The starting design is a nanobody of 124 residues, set against a bacterial mRNA interferase toxin of the RelE/StbE family, from a type II toxin-antitoxin system.

Target sequence: MKSVHTRQFKKLFDRLPPHIQEIARRKFELFQTNPYHPSFHRRIIQSTAHLPYPHHEFRITREYRATCFMDGDIHVWVFIGSHATFDQTY

Starting nanobody: QVQLQESGGGLVQAGGSLRLSCATSTHTFGNLTMAWFRQAPGKEREFVAVLRPIKGRTDYANSVKNRFTISRDNAKNTVYLQMNSLKPEDTAVYYCAADYLNLGPDRAEEYENWGQGTQVTVSS

Modelled complex:
């Protein structure tokens, strides 16, 4: 799987609680083998559906989300954070 | 990442107008939050205006409301800043900024992609 991330994604990741960072790392390892694994609950974020590159939501935990958009076959990771911050952003 | 290039700056008399442009070469332009900041000598960059693709919203610094208008042309991958009723205090280097996410669209530290700047000088 091809992935890149923005510098803003990196900053958001670094702000996560350490135990959430560890869970996120394991989830990204799973993503590398199966980007459509059911545990992600992967779906298009409806407020972005009109964009040329709609954003996709991935569940990290009950309270944490990550998002990307597709540039061809590349996942461009843009957000990781709490569900509350996700709701304020999207 | 995203290449940005500003143009349209110059010298103008107080009360005059200028239109700044910020061109991008990225095919992902339609997903970008685009913003203008400015920096006068000896001061920090300050927010001017933002246009967001999600929710389609614009916002402006209080000092430029009703004088400046941000807009975009998706066919040309370009954002504009129309500056009217210019004052000497508008003198600054104007920077275009962009990012795919807008957690703090009025904060310079939240943007990772910047143009080189274009000088605007307003003479009294």
């Amino acid at each position: 799987m091809k992935s890149v991330h923005t510098r803003q994604f990196k900053k958001l990741f670094d702000r996560l609680p350490p135990h959430i960072q560890e869970i996120a790392r394991r989830k990204f390892e799973l993503f590398q083998t199966n980007p459509y694994h059911p545990s992600f609950h992967r779906r298009i974020i409806q407020s972005t559906a009109h964009l040329p590159y709609p954003h996709h939501e991935f569940r990290i935990t009950r309270e944490y989300r990550a998002t990307c958009f597709m540039d061809g076959d590349i996942h461009v990771w843009v957000f990781i954070g709490s569900h509350a911050t996700f709701d304020q952003t999207y | 990442q995203v290449q940005l290039q500003e143009s349209g700056g110059g010298l103008v008399q107080a009360g005059g107008s200028l239109r700044l442009s910020c061109a991008t070469s990225t095919h992902t332009f339609g997903n970008l939050t685009m913003a203008w900041f400015r920096q006068a000598p000896g001061k920090e960059r300050e927010f001017v205006a933002v246009l967001r693709p999600i929710k389609g919203r614009t916002d402006y610094a209080n000092s430029v409301k009703n004088r400046f208008t941000i807009s975009r042309d998706n066919a040309k991958n370009t954002v504009y800043l129309q500056m009217n009723s210019l004052k000497p205090e508008d003198t600054a280097v104007y920077y275009c900024a962009a990012d795919y996410l807008n957690l703090g669209p009025d904060r310079a530290e939240e943007y990772e992609n910047w143009g080189q700047g274009t000088q605007v000088t307003v003479s009294s």

Residues are numbered sequentially along each chain, not by an antibody scheme. In the binder's CDR1 loop, His27, Thr28 and Asn31 lie against the target's Leu51, Tyr53, Phe69 and Asp71. CDR2 meets the target's Thr48, His50 and Tyr90. CDR3 covers target strand residues Phe69, Val78 and Phe79 and reaches the helix running through Arg7 and Lys11.

Every structure and outcome here comes from computation, not from experiment. Each step alters the reference, the best design so far, and is ranked against it.

What do N31S, K55N and E112D do together? The binder's Asn31 packs on the target's Leu51 and Tyr53 and hydrogen-bonds to the Tyr53 backbone. Its Lys55 grazes target Gln88 and Tyr90, and its Glu112 forms salt bridges with target Arg7 and Lys11.

The design ranks worse. Asp112 keeps the salt bridges, Asn55 finds no steady partner, and Ser31 trades the old contacts for a hydrogen bond to target His55. Losing the hold on Tyr53 may be the cost, though no replacement is tested separately.

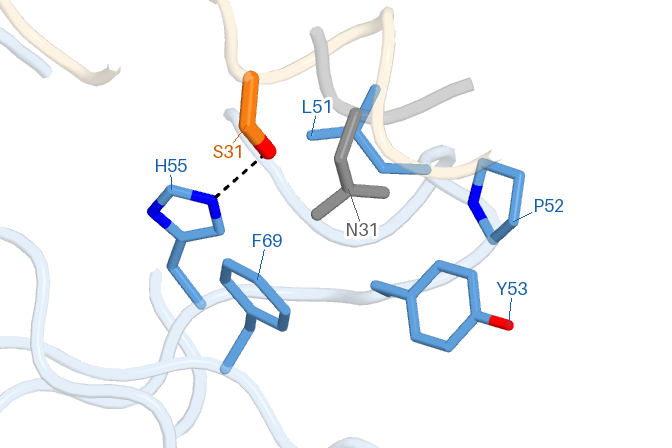
N31S near target Leu51, Tyr53 and His55, with the old side chain gray, the new one orange and target residues blue. Dashes in these pictures mark polar contacts in a single prediction; only those that persist from model to model count as bonds in the text.

How does the binder fare with G30T, Y100R and E110G? Gly30 brushes the target's Leu51 and Pro52, Tyr100 packs on its Phe69 and Val78, and Glu110 pairs with its Arg15.

It ranks far worse, and no reliable pose emerges. Putting a charge on a hydrophobic patch and removing a salt bridge are both plausible causes.

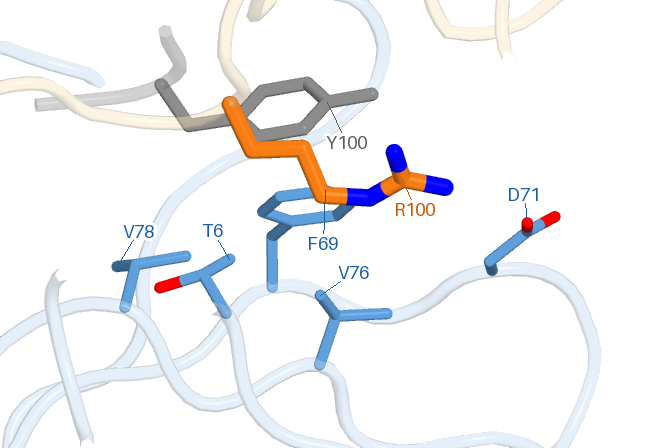
Y100R with target Thr6, Phe69 and Val78.

What about T28S, N31L and L101F? Thr28 rests on target Tyr53 and Phe69, Asn31 bonds to the target's Tyr53 backbone, and Leu101 packs on target Gln8, Phe79 and Thr89.

This combination also ranks far worse, with no dependable placement. A leucine side chain cannot hydrogen-bond as asparagine does, which could matter, but the blame cannot be divided.

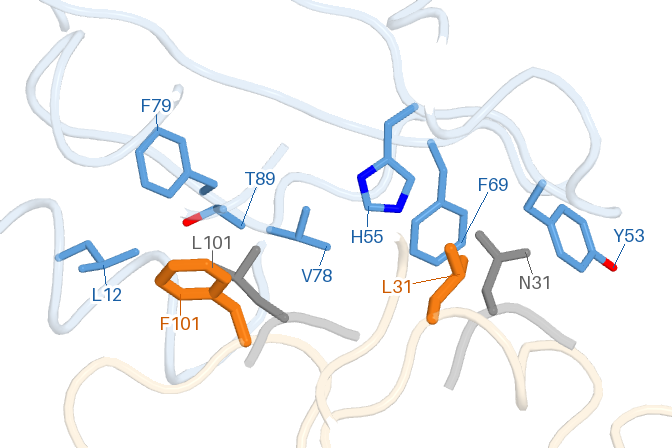
L101F and N31L with target Tyr53, Val78 and Phe79.

What happens with L101R alone, replacing the leucine that lies against target Gln8, Phe79 and Thr89?

The ranking is far worse, and the complex cannot be modelled with confidence. This largely nonpolar site probably cannot accommodate a buried positive charge.

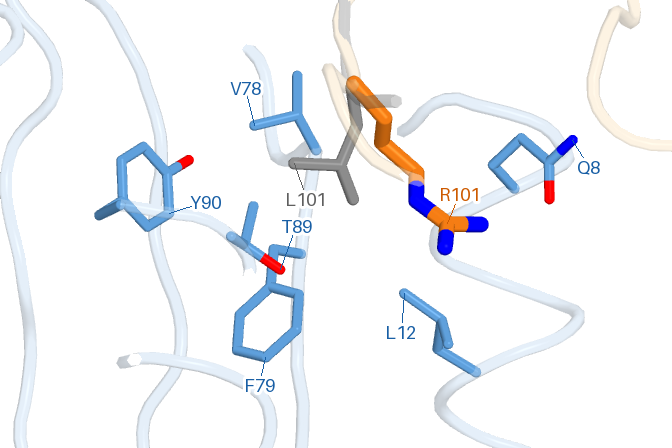
L101R with target Gln8, Leu12, Val78 and Phe79.

Suppose that same leucine undergoes L101I, while E110D shortens the binder's salt-bridge partner for target Arg15. What follows?

The pair ranks better and becomes the reference. Ile101 packs on target Val78, Phe79, Thr89 and Tyr90. Asp110 gives up the salt bridge, and both new residues make backbone hydrogen bonds to target Gln8. CDR3 seems to seat more fully, though neither replacement can claim the gain alone.

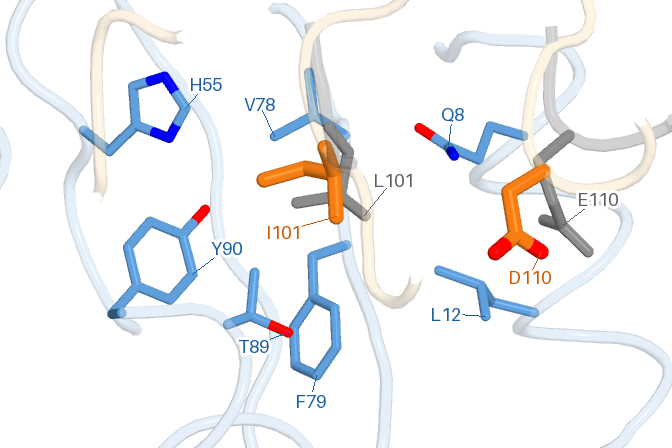
L101I and E110D with target Gln8, Val78, Phe79 and Tyr90.

Where do K55I and L103I lead? In the new reference, Lys55 hydrogen-bonds to the target's Gln88 backbone and packs on its Tyr90, while Leu103 touches its Thr85.

They rank worse. Ile103 adds a contact with target Leu12, but Ile55 has no lasting contact. The lysine's reach and polar tip may be missed.

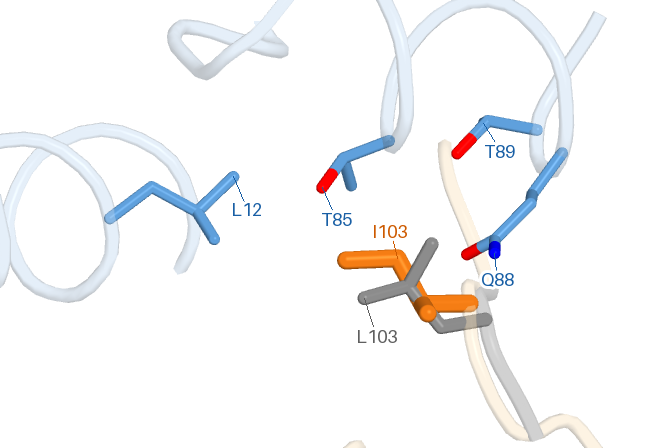
L103I with target Leu12, Thr85, Gln88 and Thr89.

What comes of G56T, I101W and E112Q? Gly56 has no steady partner, Ile101 occupies the site around target Val78 and Phe79, and Glu112 lies on target Arg7 and Gln8 with a salt bridge to Lys11.

This set ranks better, and all of it is carried forward. Trp101 extends the packing to target Gln8, Leu12 and Thr85 and hydrogen-bonds to Thr89. Gln112 exchanges the salt bridge for hydrogen bonds with target Arg7 and Gln8, while Thr56 stays unengaged. A large ring with a hydrogen-bond donor plausibly suits this hydrophobic site and its polar rim, but its share of the gain is not isolated.

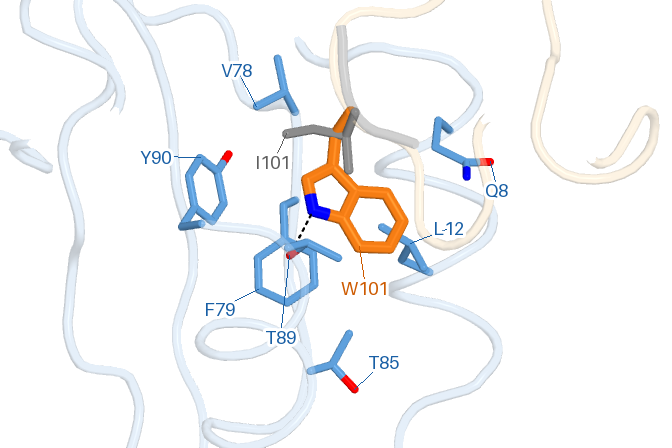
I101W with target Leu12, Val78, Phe79, Thr85 and Thr89.

How do G30Q, P53S and Y100L compare? Gly30 skims target Leu51 and Pro52, the binder's Pro53 packs on target Leu51, and Tyr100 now spans target Thr6, Phe69 and Val78.

They rank far worse. Gln30 reaches target Pro52 and Ser53 makes a backbone hydrogen bond to target His50, but Leu100 retains only Phe69. The shrunken coverage at position 100 is the likeliest explanation.

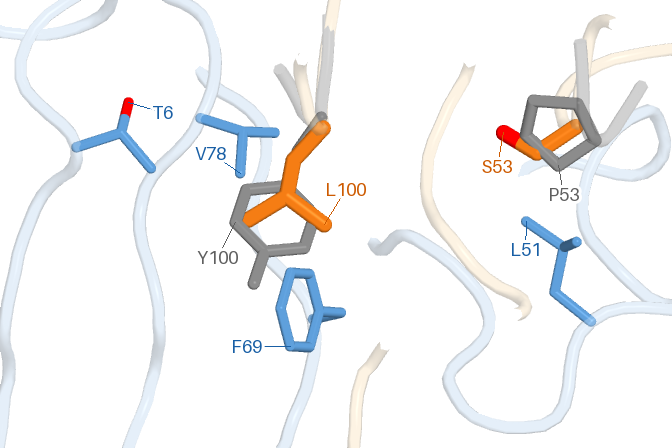
Y100L and P53S with target Thr6, Leu51, Phe69 and Val78.

Does G30R matter, given the glycine's faint contact with target Leu51 and Pro52?

The design ranks about the same, so the reference stands. Arg30 packs on target Pro52, while the binder's Gln112 loses its backbone bond to target Arg7. Position 30 appears to be a tolerant spot at the edge.

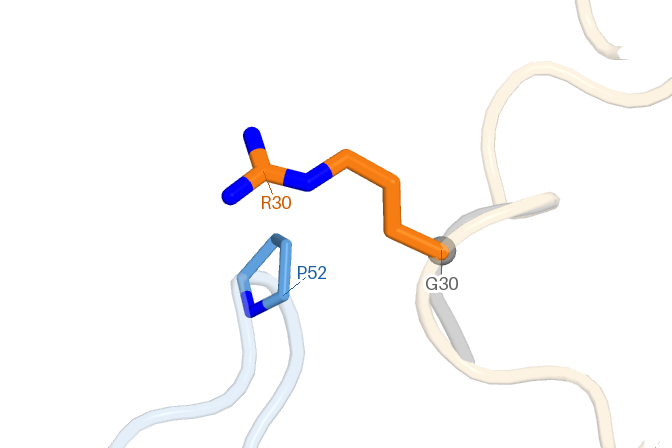
G30R beside target Pro52.

What does L103I do by itself, now that Leu103 only grazes target Thr85, Gln88 and Thr89?

It ranks worse, even though Ile103 packs on target Thr89. The contacts do not explain this, although branching near the backbone might strain the loop.

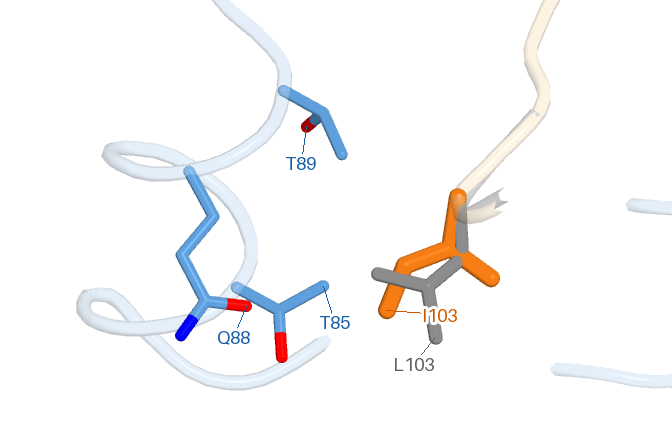
L103I with target Thr85, Gln88 and Thr89.

And T28S alone, where the threonine sits against target Tyr53 and Phe69?

The result ranks worse. Ser28 touches the same rings, so the list of partners offers no explanation. Threonine's extra methyl group probably makes a snugger fit.

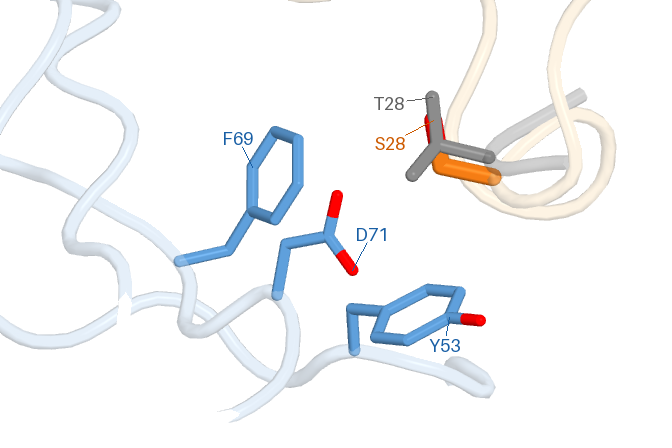
T28S with target Tyr53, Phe69 and Asp71.

What is the effect of N31L with W101F? Asn31 holds target Leu51 and Tyr53, and Trp101 fills the site around target Phe79 while bonding to Thr89.

The design ranks far worse and has no trustworthy pose. Both replacements remove a side-chain hydrogen-bonding group, and either loss could be responsible.

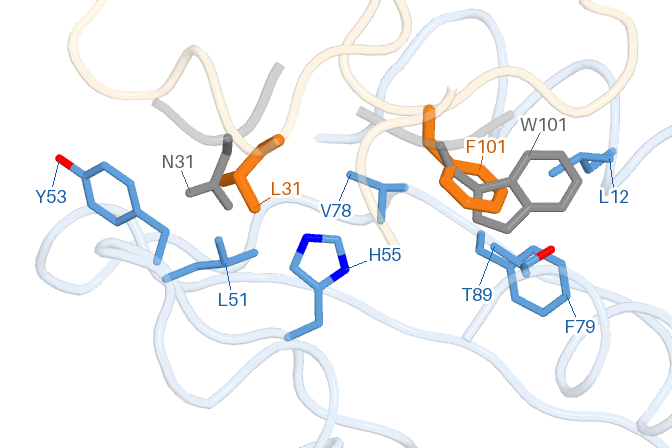
W101F and N31L with target Leu51, Tyr53, Phe79 and Thr89.

How does P53T turn out on its own, replacing the binder proline that rests on target Leu51?

It ranks better and takes over as the reference. Thr53 makes a backbone hydrogen bond to target His50, and the binder's Thr56 now bonds to His50 too. The binder's Ile54 shifts from target Leu51 to His55 and Tyr90. Removing the rigid ring probably lets CDR2 settle. Serine here made similar His50 bonds, which hints that its companions caused that earlier drop.

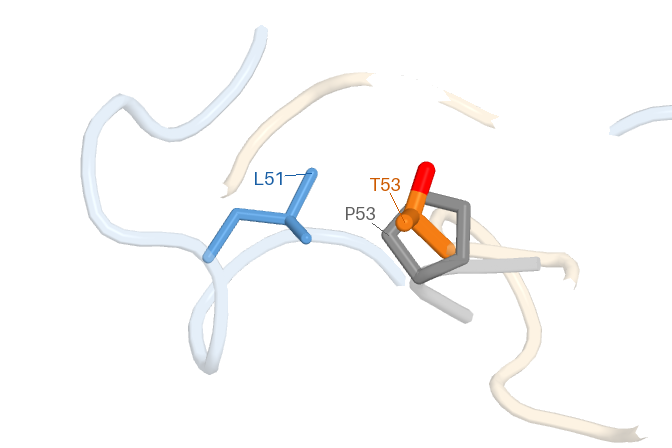
P53T beside target Leu51.

What do N31L and W101F give on this reference? Asn31 still bonds to the target's Tyr53 backbone, and Trp101 to the target's Thr89.

Once again the pair ranks far worse, with the placement uncertain. The altered CDR2 evidently does not compensate, and since these replacements always appear together, their effects remain entangled.

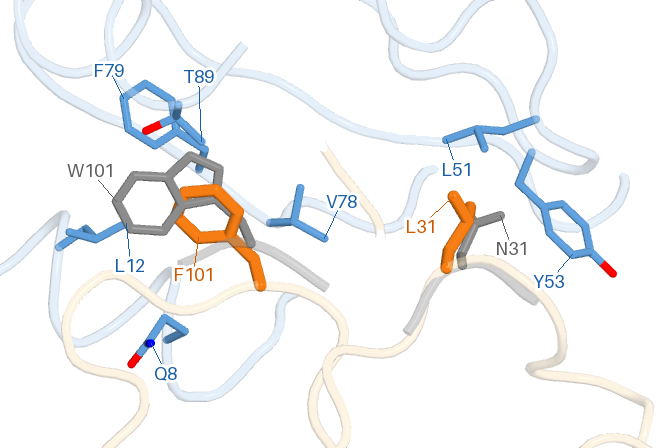
W101F and N31L with target Gln8, Tyr53, Val78 and Thr89.

What follows from H27W, Y100N and D110H? His27 hydrogen-bonds to target Asp71, Tyr100 covers target Thr6, Phe69 and Val78, and Asp110 has a backbone bond to target Gln8.

The outcome ranks far worse, without a credible pose. Every design lacking Tyr100 has fallen sharply, suggesting that its ring matters, though other replacements always accompany the loss.

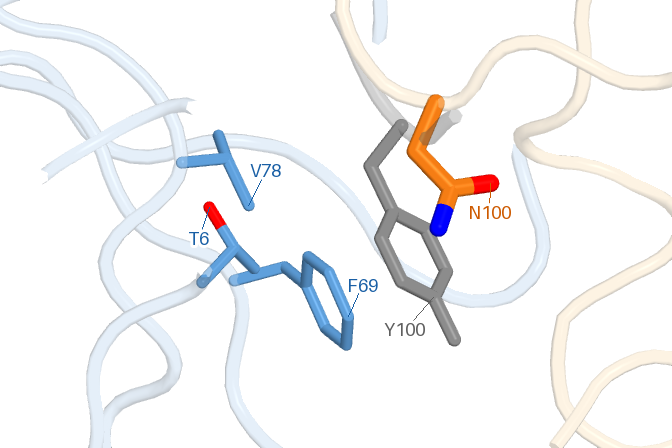
Y100N with target Thr6, Phe69 and Val78.

What do T53D and W101Y bring? Thr53 bonds through its backbone to target His50, and Trp101 stretches across the target from Leu12 to Thr85 and Tyr90.

Together they rank far worse. Asp53 keeps the His50 bond and touches target Leu51, while the binder's Ile54 loses target His55. Tyr101 keeps the Thr89 bond but misses Thr85. Such modest shifts hardly explain the drop; a charge beside Leu51 or a poorer fit at 101 may contribute.

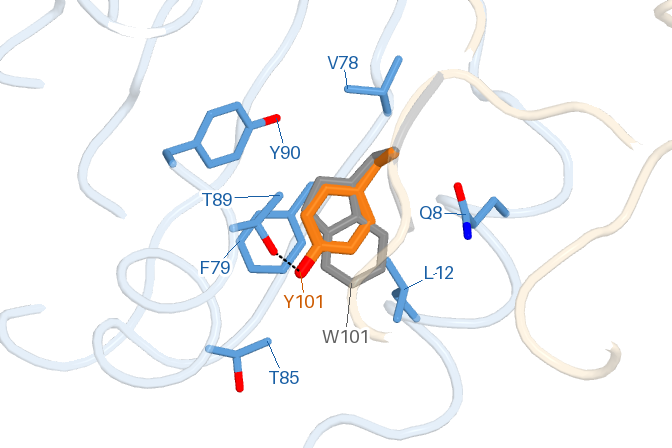
W101Y with target Leu12, Val78, Phe79, Thr85 and Thr89.

The best design overall is the reference established by P53T, which also carries G56T, L101W, E110D and E112Q. It ranks far better than the start, and its interface is predicted with confidence.

Final nanobody: QVQLQESGGGLVQAGGSLRLSCATSTHTFGNLTMAWFRQAPGKEREFVAVLRTIKTRTDYANSVKNRFTISRDNAKNTVYLQMNSLKPEDTAVYYCAADYWNLGPDRAEDYQNWGQGTQVTVSS

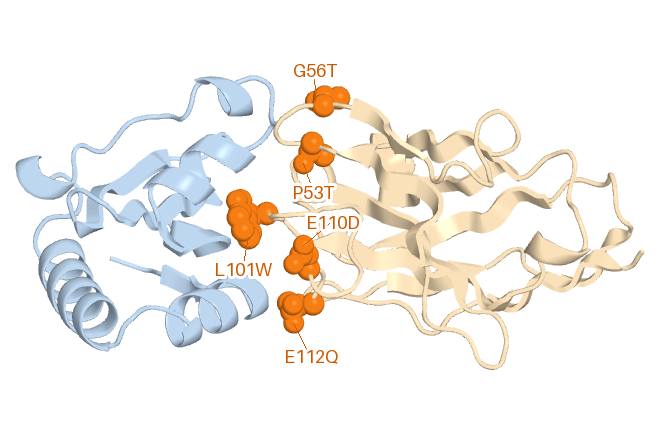
The whole final complex, with the target pale blue, the binder pale orange and side chains that differ from the start as orange spheres.

The predictions favor a binder that covers the target's hydrophobic strand surface with Tyr100, on Phe69 and Val78, and Trp101, between Leu12, Phe79 and Thr89. In CDR1 they favor keeping Thr28 and Asn31 against target Tyr53, and His27 beside target Asp71. In CDR2, a small neutral Thr53 works with Thr56 at target His50, while Ile54 and Lys55 pack on target Tyr90. The binder's Asp110 and Gln112 hydrogen-bond to target Gln8, and the starting salt bridges appear dispensable.

The replacements to avoid on their own evidence are arginine at 101, serine at 28 and isoleucine at 103. Replacing Tyr100 or Asn31, or swapping Trp101 for a smaller ring, also looks unfavorable, though only combinations test those changes.